The starting design was a 68-residue minibinder that laid two helices against a largely helical surface of its target, a thiaminase-2/PQQC domain-containing protein from diatoms (Bacillariophyta). All structures and binding outcomes here were computed rather than measured.

Target sequence: MHTGFFREWGIDAAGVQQMPDTLLYTSYLKRVVATRPHAEGLVALLPCYWVYFHVGKCMLRLREELGNSVKRMPAFDAWIDMYAGEVFEQRVNEYIQLVDAACSTASSDTFNEMSNHFITACKLEYMFWDQALALKTWPHFDVI

Starting binder: PPSIEEYFKDFAKDTTRKFSYLMLYQWVPEDDDEDDEEREELLKELEKLLDKILEEEFEEEEEEEEEQ

Modelled complex:
């Protein structure tokens, strides 16, 4: 999903895969899915559905308001059509139902961990996109 | 117990705002010949529009839930 979009924006997907925030985000998700209860894994992936859908709808509304007055890349329109689309909306609604079901049976301690994962994943997802769009990379040390 | 949407609404809105701003900056590309002042004025206007859209997006969703 992200790799195809990066290519249309001229971003080297292989190069992005090796950047610090990409490594951090994918390592975090893999750890949660592999070592934590199912409910925590569900919530850690929730931002990829729920937040993207809302961003997509906001960008769709903005596109409607602007029309052709502000030029944009074709890849930007494809992104909006995907995340504001009816197919993705169905996926988001189904996924939220799974998360709600998991939350309804969670202990207080489990729900607190799920909450921390959602917040962390939102932050990591933002950092991932911020890094990719700005082409940020590893810090440079002059003597290394 | 409240739904996951209701519980995280404020954080999800703030996250959505931050993401939307990243996308907005891709919408208004830097131009080699363009005045930075002109670009900044456009971005300010678009940010206001985006903030209004964001408030409506989350307010509309809230109203639908309460009316049920």

The first helix supplied most of the hydrophobic contact. Binder F8 and F11 lay around target F118, binder F19 and L22 met target Y126 and W129, and binder M23 and W27 rested against target M59 and F76. The second helix ran along target H54 to L66, mixing nonpolar contacts with salt bridges. Each candidate was compared with the baseline, the best design up to that point.

## Candidate 1: T16Q+L50D

The predicted effect of T16Q+L50D was far weaker binding. Binder T16 had sat against target H54 and V55, and binder L50 against target M59, but the candidate could not be placed reliably on the target. Glutamine may have crowded a small site, or aspartate may have put a charge into nonpolar surroundings. Neither swap was tested alone, and both were dropped.

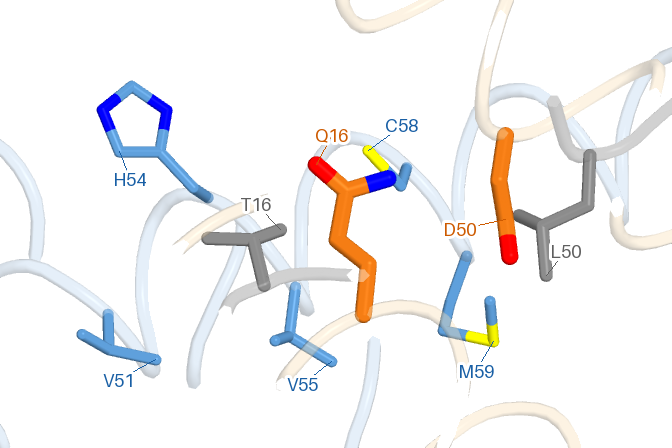
T16Q+L50D laid onto the earlier pose, with old side chains gray, new ones orange, and target V51, H54, V55, C58 and M59 blue. Dashes in these pictures mark polar contacts in a single prediction; the discussion ignores those that don't recur across predictions.

## Candidate 2: F19M

With F19M in place, the binder was predicted to outbind the baseline. Phenylalanine had reached target V51, Y52, V55, E125, Y126 and W129, whereas methionine kept only E125, Y126 and W129. The contacts alone did not explain the gain, though a flexible chain may have fitted between the target helices with less strain than a rigid ring. This candidate became the baseline.

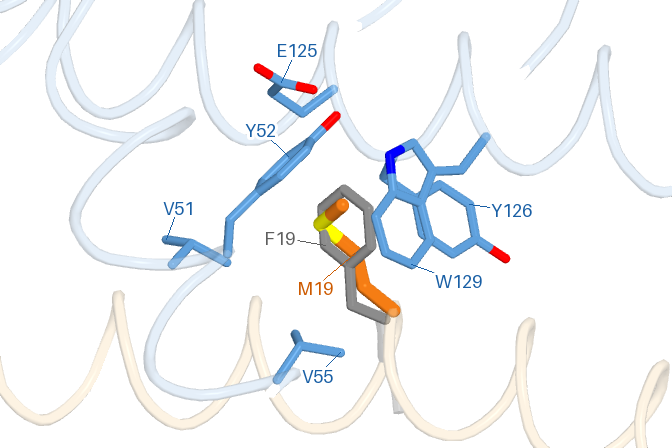
F19M among target V51, Y52, V55, E125, Y126 and W129.

## Candidate 3: E56K

Our model estimated that E56K left binding about the same. The charge reversal replaced a salt bridge to target R61 with a glancing contact, and binder M23 lost touch with target W9. The bridge probably contributed little, as is common where water competes for the charges. The swap was not kept.

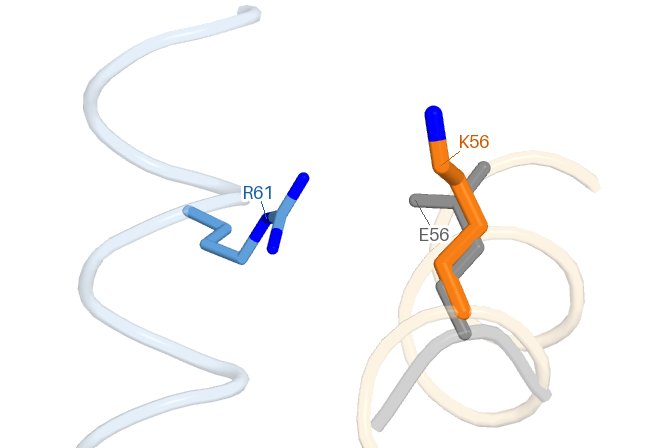
E56K beside target R61.

## Candidate 4: F8Y

F8Y was expected to make binding neither stronger nor weaker. Tyrosine preserved the ring's contacts with target W50, S115 and F118 and added hydrogen bonding to S115, including its backbone. That bonding may only have repaid the cost of stripping water from the hydroxyl. The baseline retained F8.

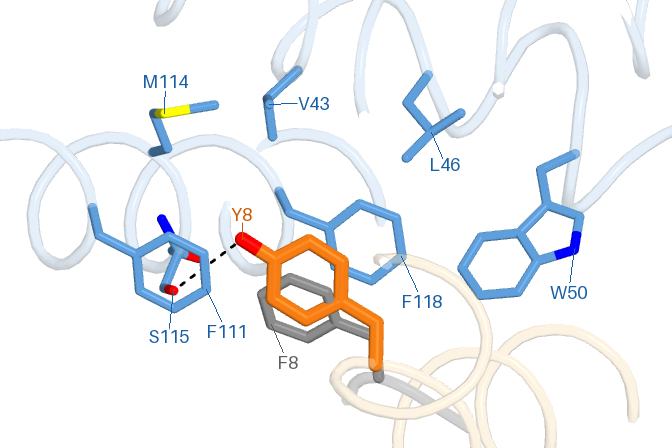
F8Y with target W50, F111, S115, F118 and their neighbours.

## Candidate 5: T15V

With T15V, the binder appeared to match the baseline in modelled binding. Valine, similar in shape to threonine but lacking its hydroxyl, met the same target residues, V51 and C122. This suggested that the hydroxyl mattered little here. T15 stayed.

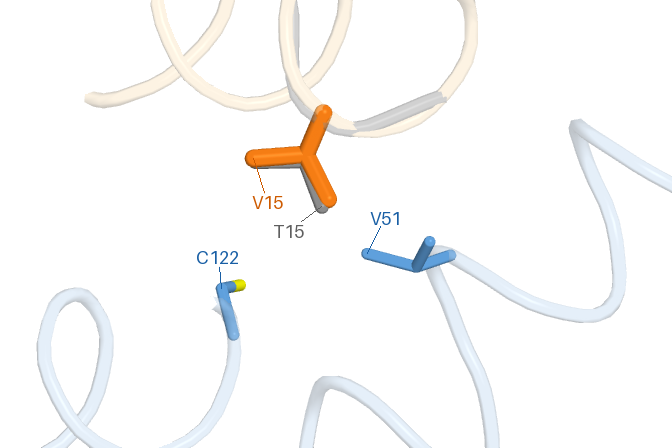
T15V next to target V51 and C122.

## Candidate 6: L24F

By our model's estimate, L24F did not appreciably change binding. Leucine had only grazed target L62, and phenylalanine did likewise. Extra hydrophobic bulk presumably found little to cover at the rim of the interface, and the swap was set aside.

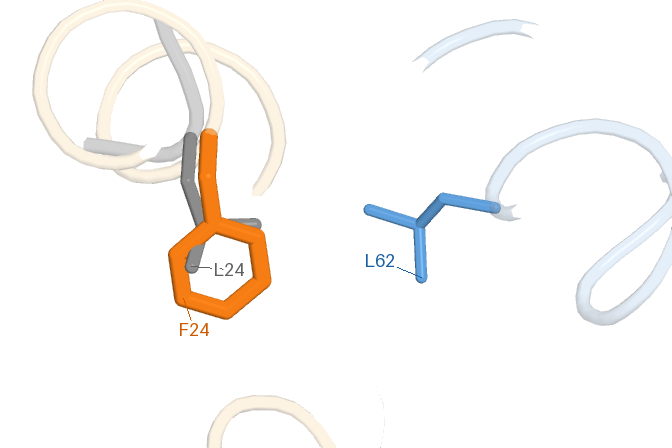
L24F near target L62.

## Candidate 7: I4T+L22I

The predicted effect of I4T+L22I on binding was negligible. Binder T4 still met target V99 but lost the backbone hydrogen bond to D100, while binder I22 added target L133 to Y126, W129 and D130. Elsewhere, binder M19 gained target Y52, and binder E5 and L50 lost target I96 and M59, respectively. Gains and losses may have cancelled, and neither swap was carried forward.

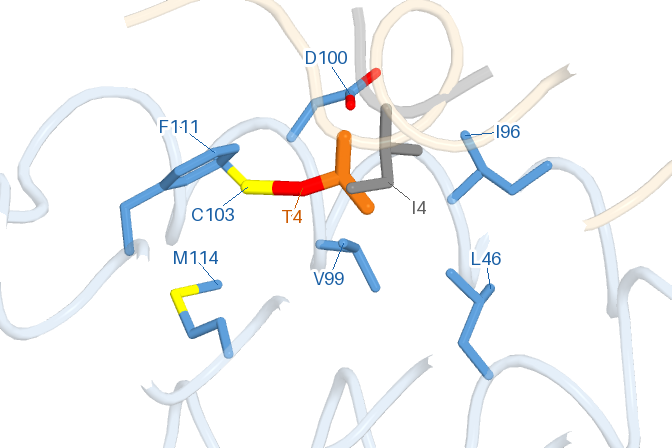
I4T with target residues including I96, V99, D100 and C103.

## Candidate 8: A12S

With A12S in place, the design was predicted to bind about as well as the baseline. Serine lay against target W50 just as alanine had, so the site seemed to accept either small side chain. A12 was retained.

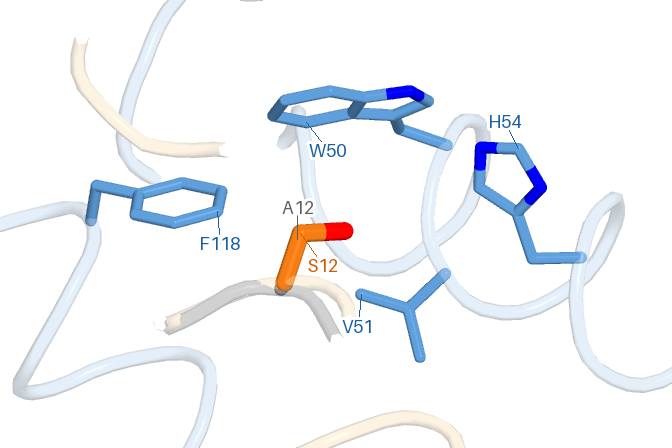
A12S near target W50, V51, H54 and F118.

## Candidate 9: L49Y

Our model estimated that L49Y made little difference to binding. Leucine had touched target L62 and E65, but tyrosine kept only E65, and binder L50 lost target M59. An aromatic ring apparently offered no advantage beside this acidic residue, and the baseline stood.

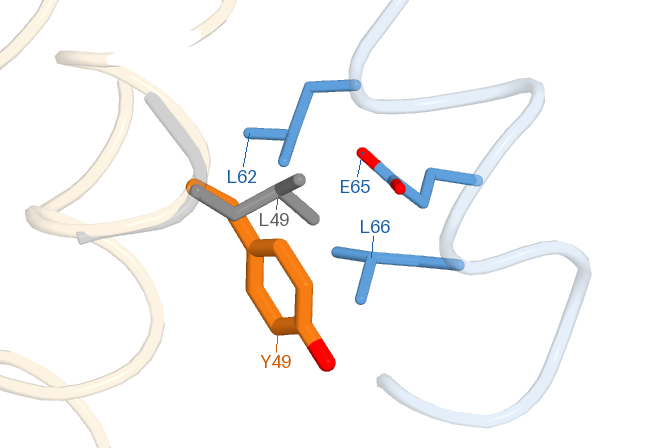
L49Y beside target L62, E65 and L66.

## Candidate 10: F11M

The expected result of F11M was neither tighter nor looser binding. Methionine held on to target F118 and I119 but gave up C122. Binder F8 and M19 picked up target V43 and Y52, respectively, while binder M23 lost target W9. A flexible nonpolar chain seemed an adequate substitute for the ring, but it was not adopted.

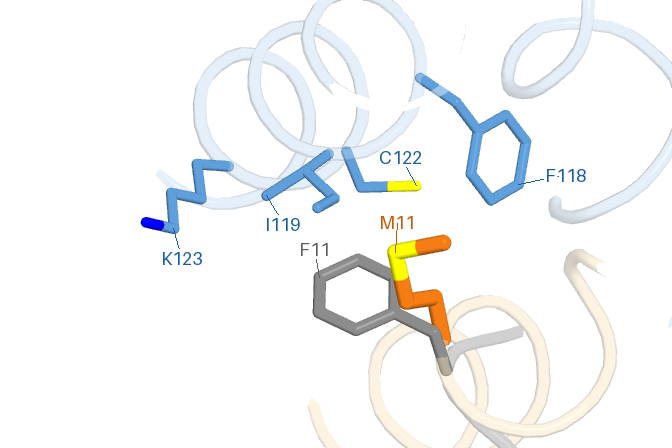
F11M against target F118, I119, C122 and K123.

## Candidate 11: M23V

Carrying M23V, the binder appeared level with the baseline in computed affinity. The shorter valine kept target M59, F76 and W129 but no longer reached W9 or W79. New contacts from binder M19, Y25 and Q26 to target Y52, L133 and W129, respectively, may have compensated. M23 remained.

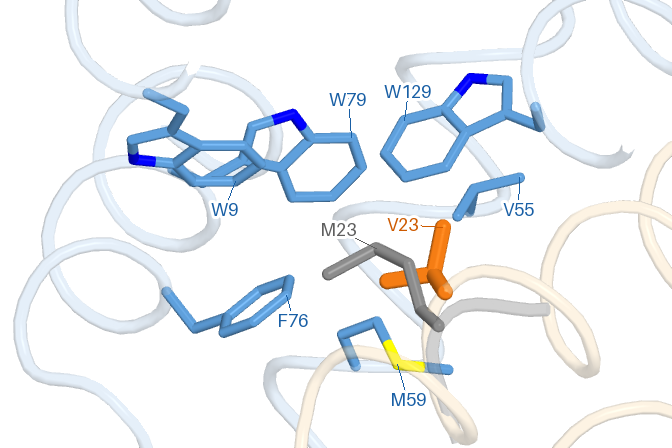
M23V among target W9, V55, M59, F76, W79 and W129.

## Candidate 12: E5N

Our model put binding with E5N at about the baseline level. Glutamate had lain along target W50 and I96, whereas the shorter asparagine only brushed W50. Binder P1 meanwhile gained target S104. The glutamate's contacts therefore looked dispensable, although the swap was not kept.

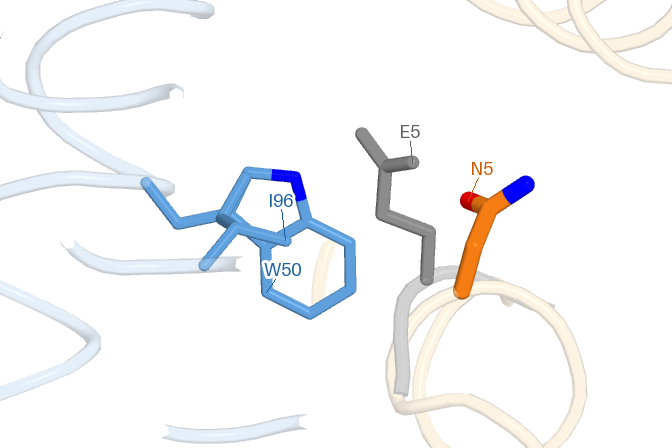
E5N near target W50 and I96.

## Candidate 13: L22M+W27Q

The expected effect of L22M+W27Q was essentially unchanged binding. Binder M22 kept leucine's partners and added target L133. Binder W27 had spanned target M59, L62, R63, R72 and I80, while glutamine met only R72 and F76. Binder M19 also lost target Y126. The contacts did not explain why removing so large a ring was tolerated, and any compensation by M22 was not isolated. Both swaps were dropped.

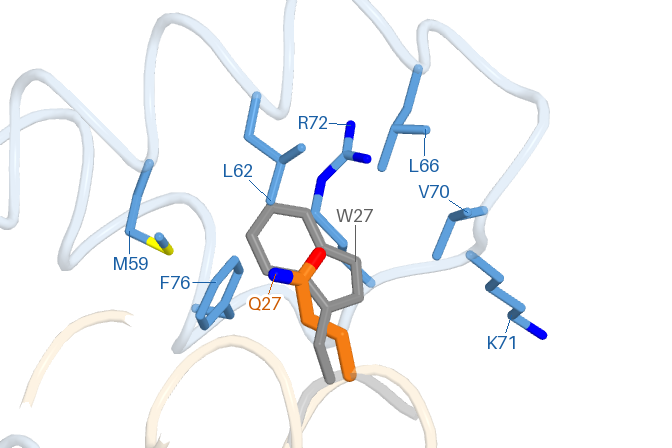
W27Q with target residues including M59, L62, R72 and F76.

## Candidate 14: P1S+L49R

With P1S+L49R in place, the binder was predicted to outbind the baseline. Binder P1 had had no steady partner, and serine only skimmed target C103. Binder R49 preserved leucine's contact with target L62 and formed a salt bridge to E65. Elsewhere, binder M23 and L50 gained target I80 and C58, respectively, while binder W27 lost target R63.

Arginine plausibly suited this site because its hydrocarbon stem could cover a leucine while its charged tip paired with a glutamate. Neither swap was tested alone, however, so the gain belonged to the pair. Both entered the baseline.

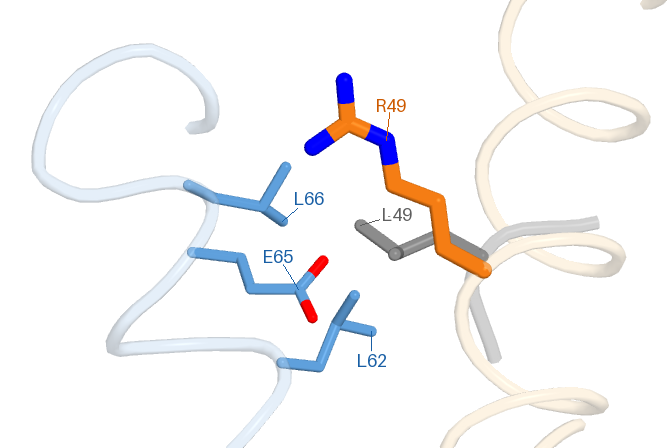
L49R beside target L62, E65 and L66.

## Candidate 15: F8K

Our model estimated that F8K diminished binding. Phenylalanine had nestled among target W50, S115, F118 and I119, and lysine retained only W50 and F118. Contacts also shifted elsewhere, with both gains and losses. Since tyrosine had been tolerated here, the likely cause was losing the ring, burying a charge, or both. The swap was rejected.

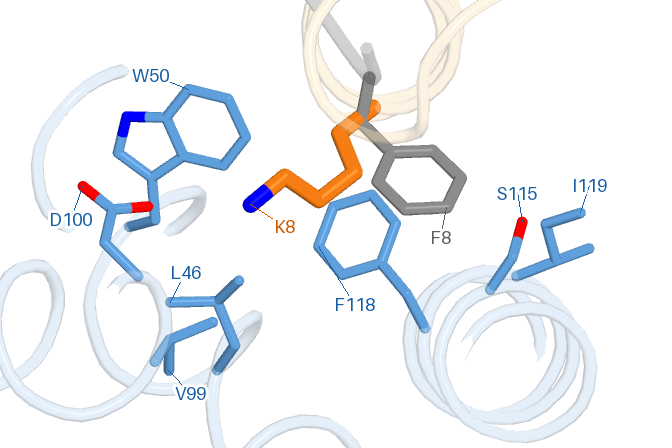
F8K with target residues including W50, S115, F118 and I119.

## Candidate 16: I53L+E61Q

The predicted effect of I53L+E61Q was binding neither stronger nor weaker than before. Binder L53 kept target R61 and L62 and traded C58 for E65. Binder E61 had hydrogen-bonded to target H54, whereas glutamine made only faint contact with W50 and H54. Salt bridges from binder E56 to target R61 and from binder E57 to target K57 also disappeared, suggesting that these polar links were not essential. The baseline was unchanged.

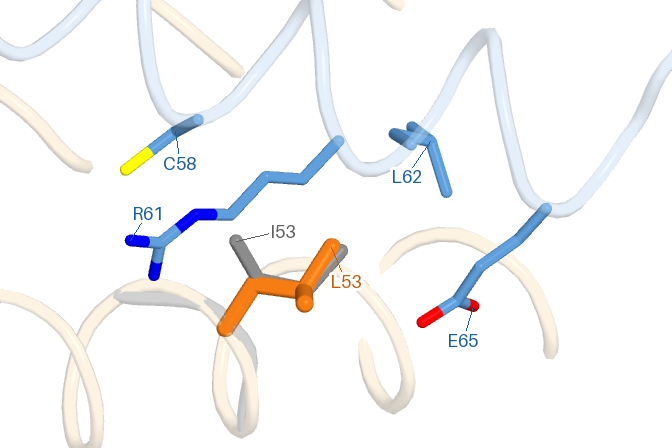
I53L against target C58, R61, L62 and E65.

## The resulting design and the target's preferences

The best design was candidate 14, which carried P1S+F19M+L49R. It was predicted to bind far better than the start, with a confidently modelled interface.

Final binder: SPSIEEYFKDFAKDTTRKMSYLMLYQWVPEDDDEDDEEREELLKELEKRLDKILEEEFEEEEEEEEEQ

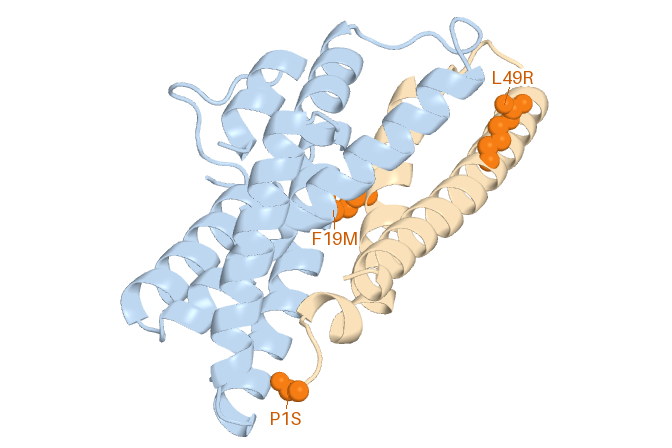
The whole final complex, with the target pale blue, the binder pale orange, and the side chains changed by P1S+F19M+L49R as orange spheres.

The predictions favored a long hydrophobic face on the binder's first helix. Position 8 did best with an aromatic ring, phenylalanine or tyrosine, against target W50 and F118. Position 19 did better with methionine than phenylalanine beside target Y126 and W129. Nonpolar side chains at binder positions 11, 22 and 23 and small ones at 12 and 15 completed this face, with some latitude in shape. Binder W27 made broad contact but was replaceable, at least alongside L22M.

On the second helix, the favored design kept nonpolar residues at positions 50 and 53 against target C58, M59 and L62. It placed arginine at 49 beside target E65, a choice supported only together with P1S. The predictions argued against lysine at binder position 8 and, most strongly, against combining glutamine at 16 with aspartate at 50. Extra bulk at the rim and extra hydrogen bonding at position 8 brought no predicted benefit.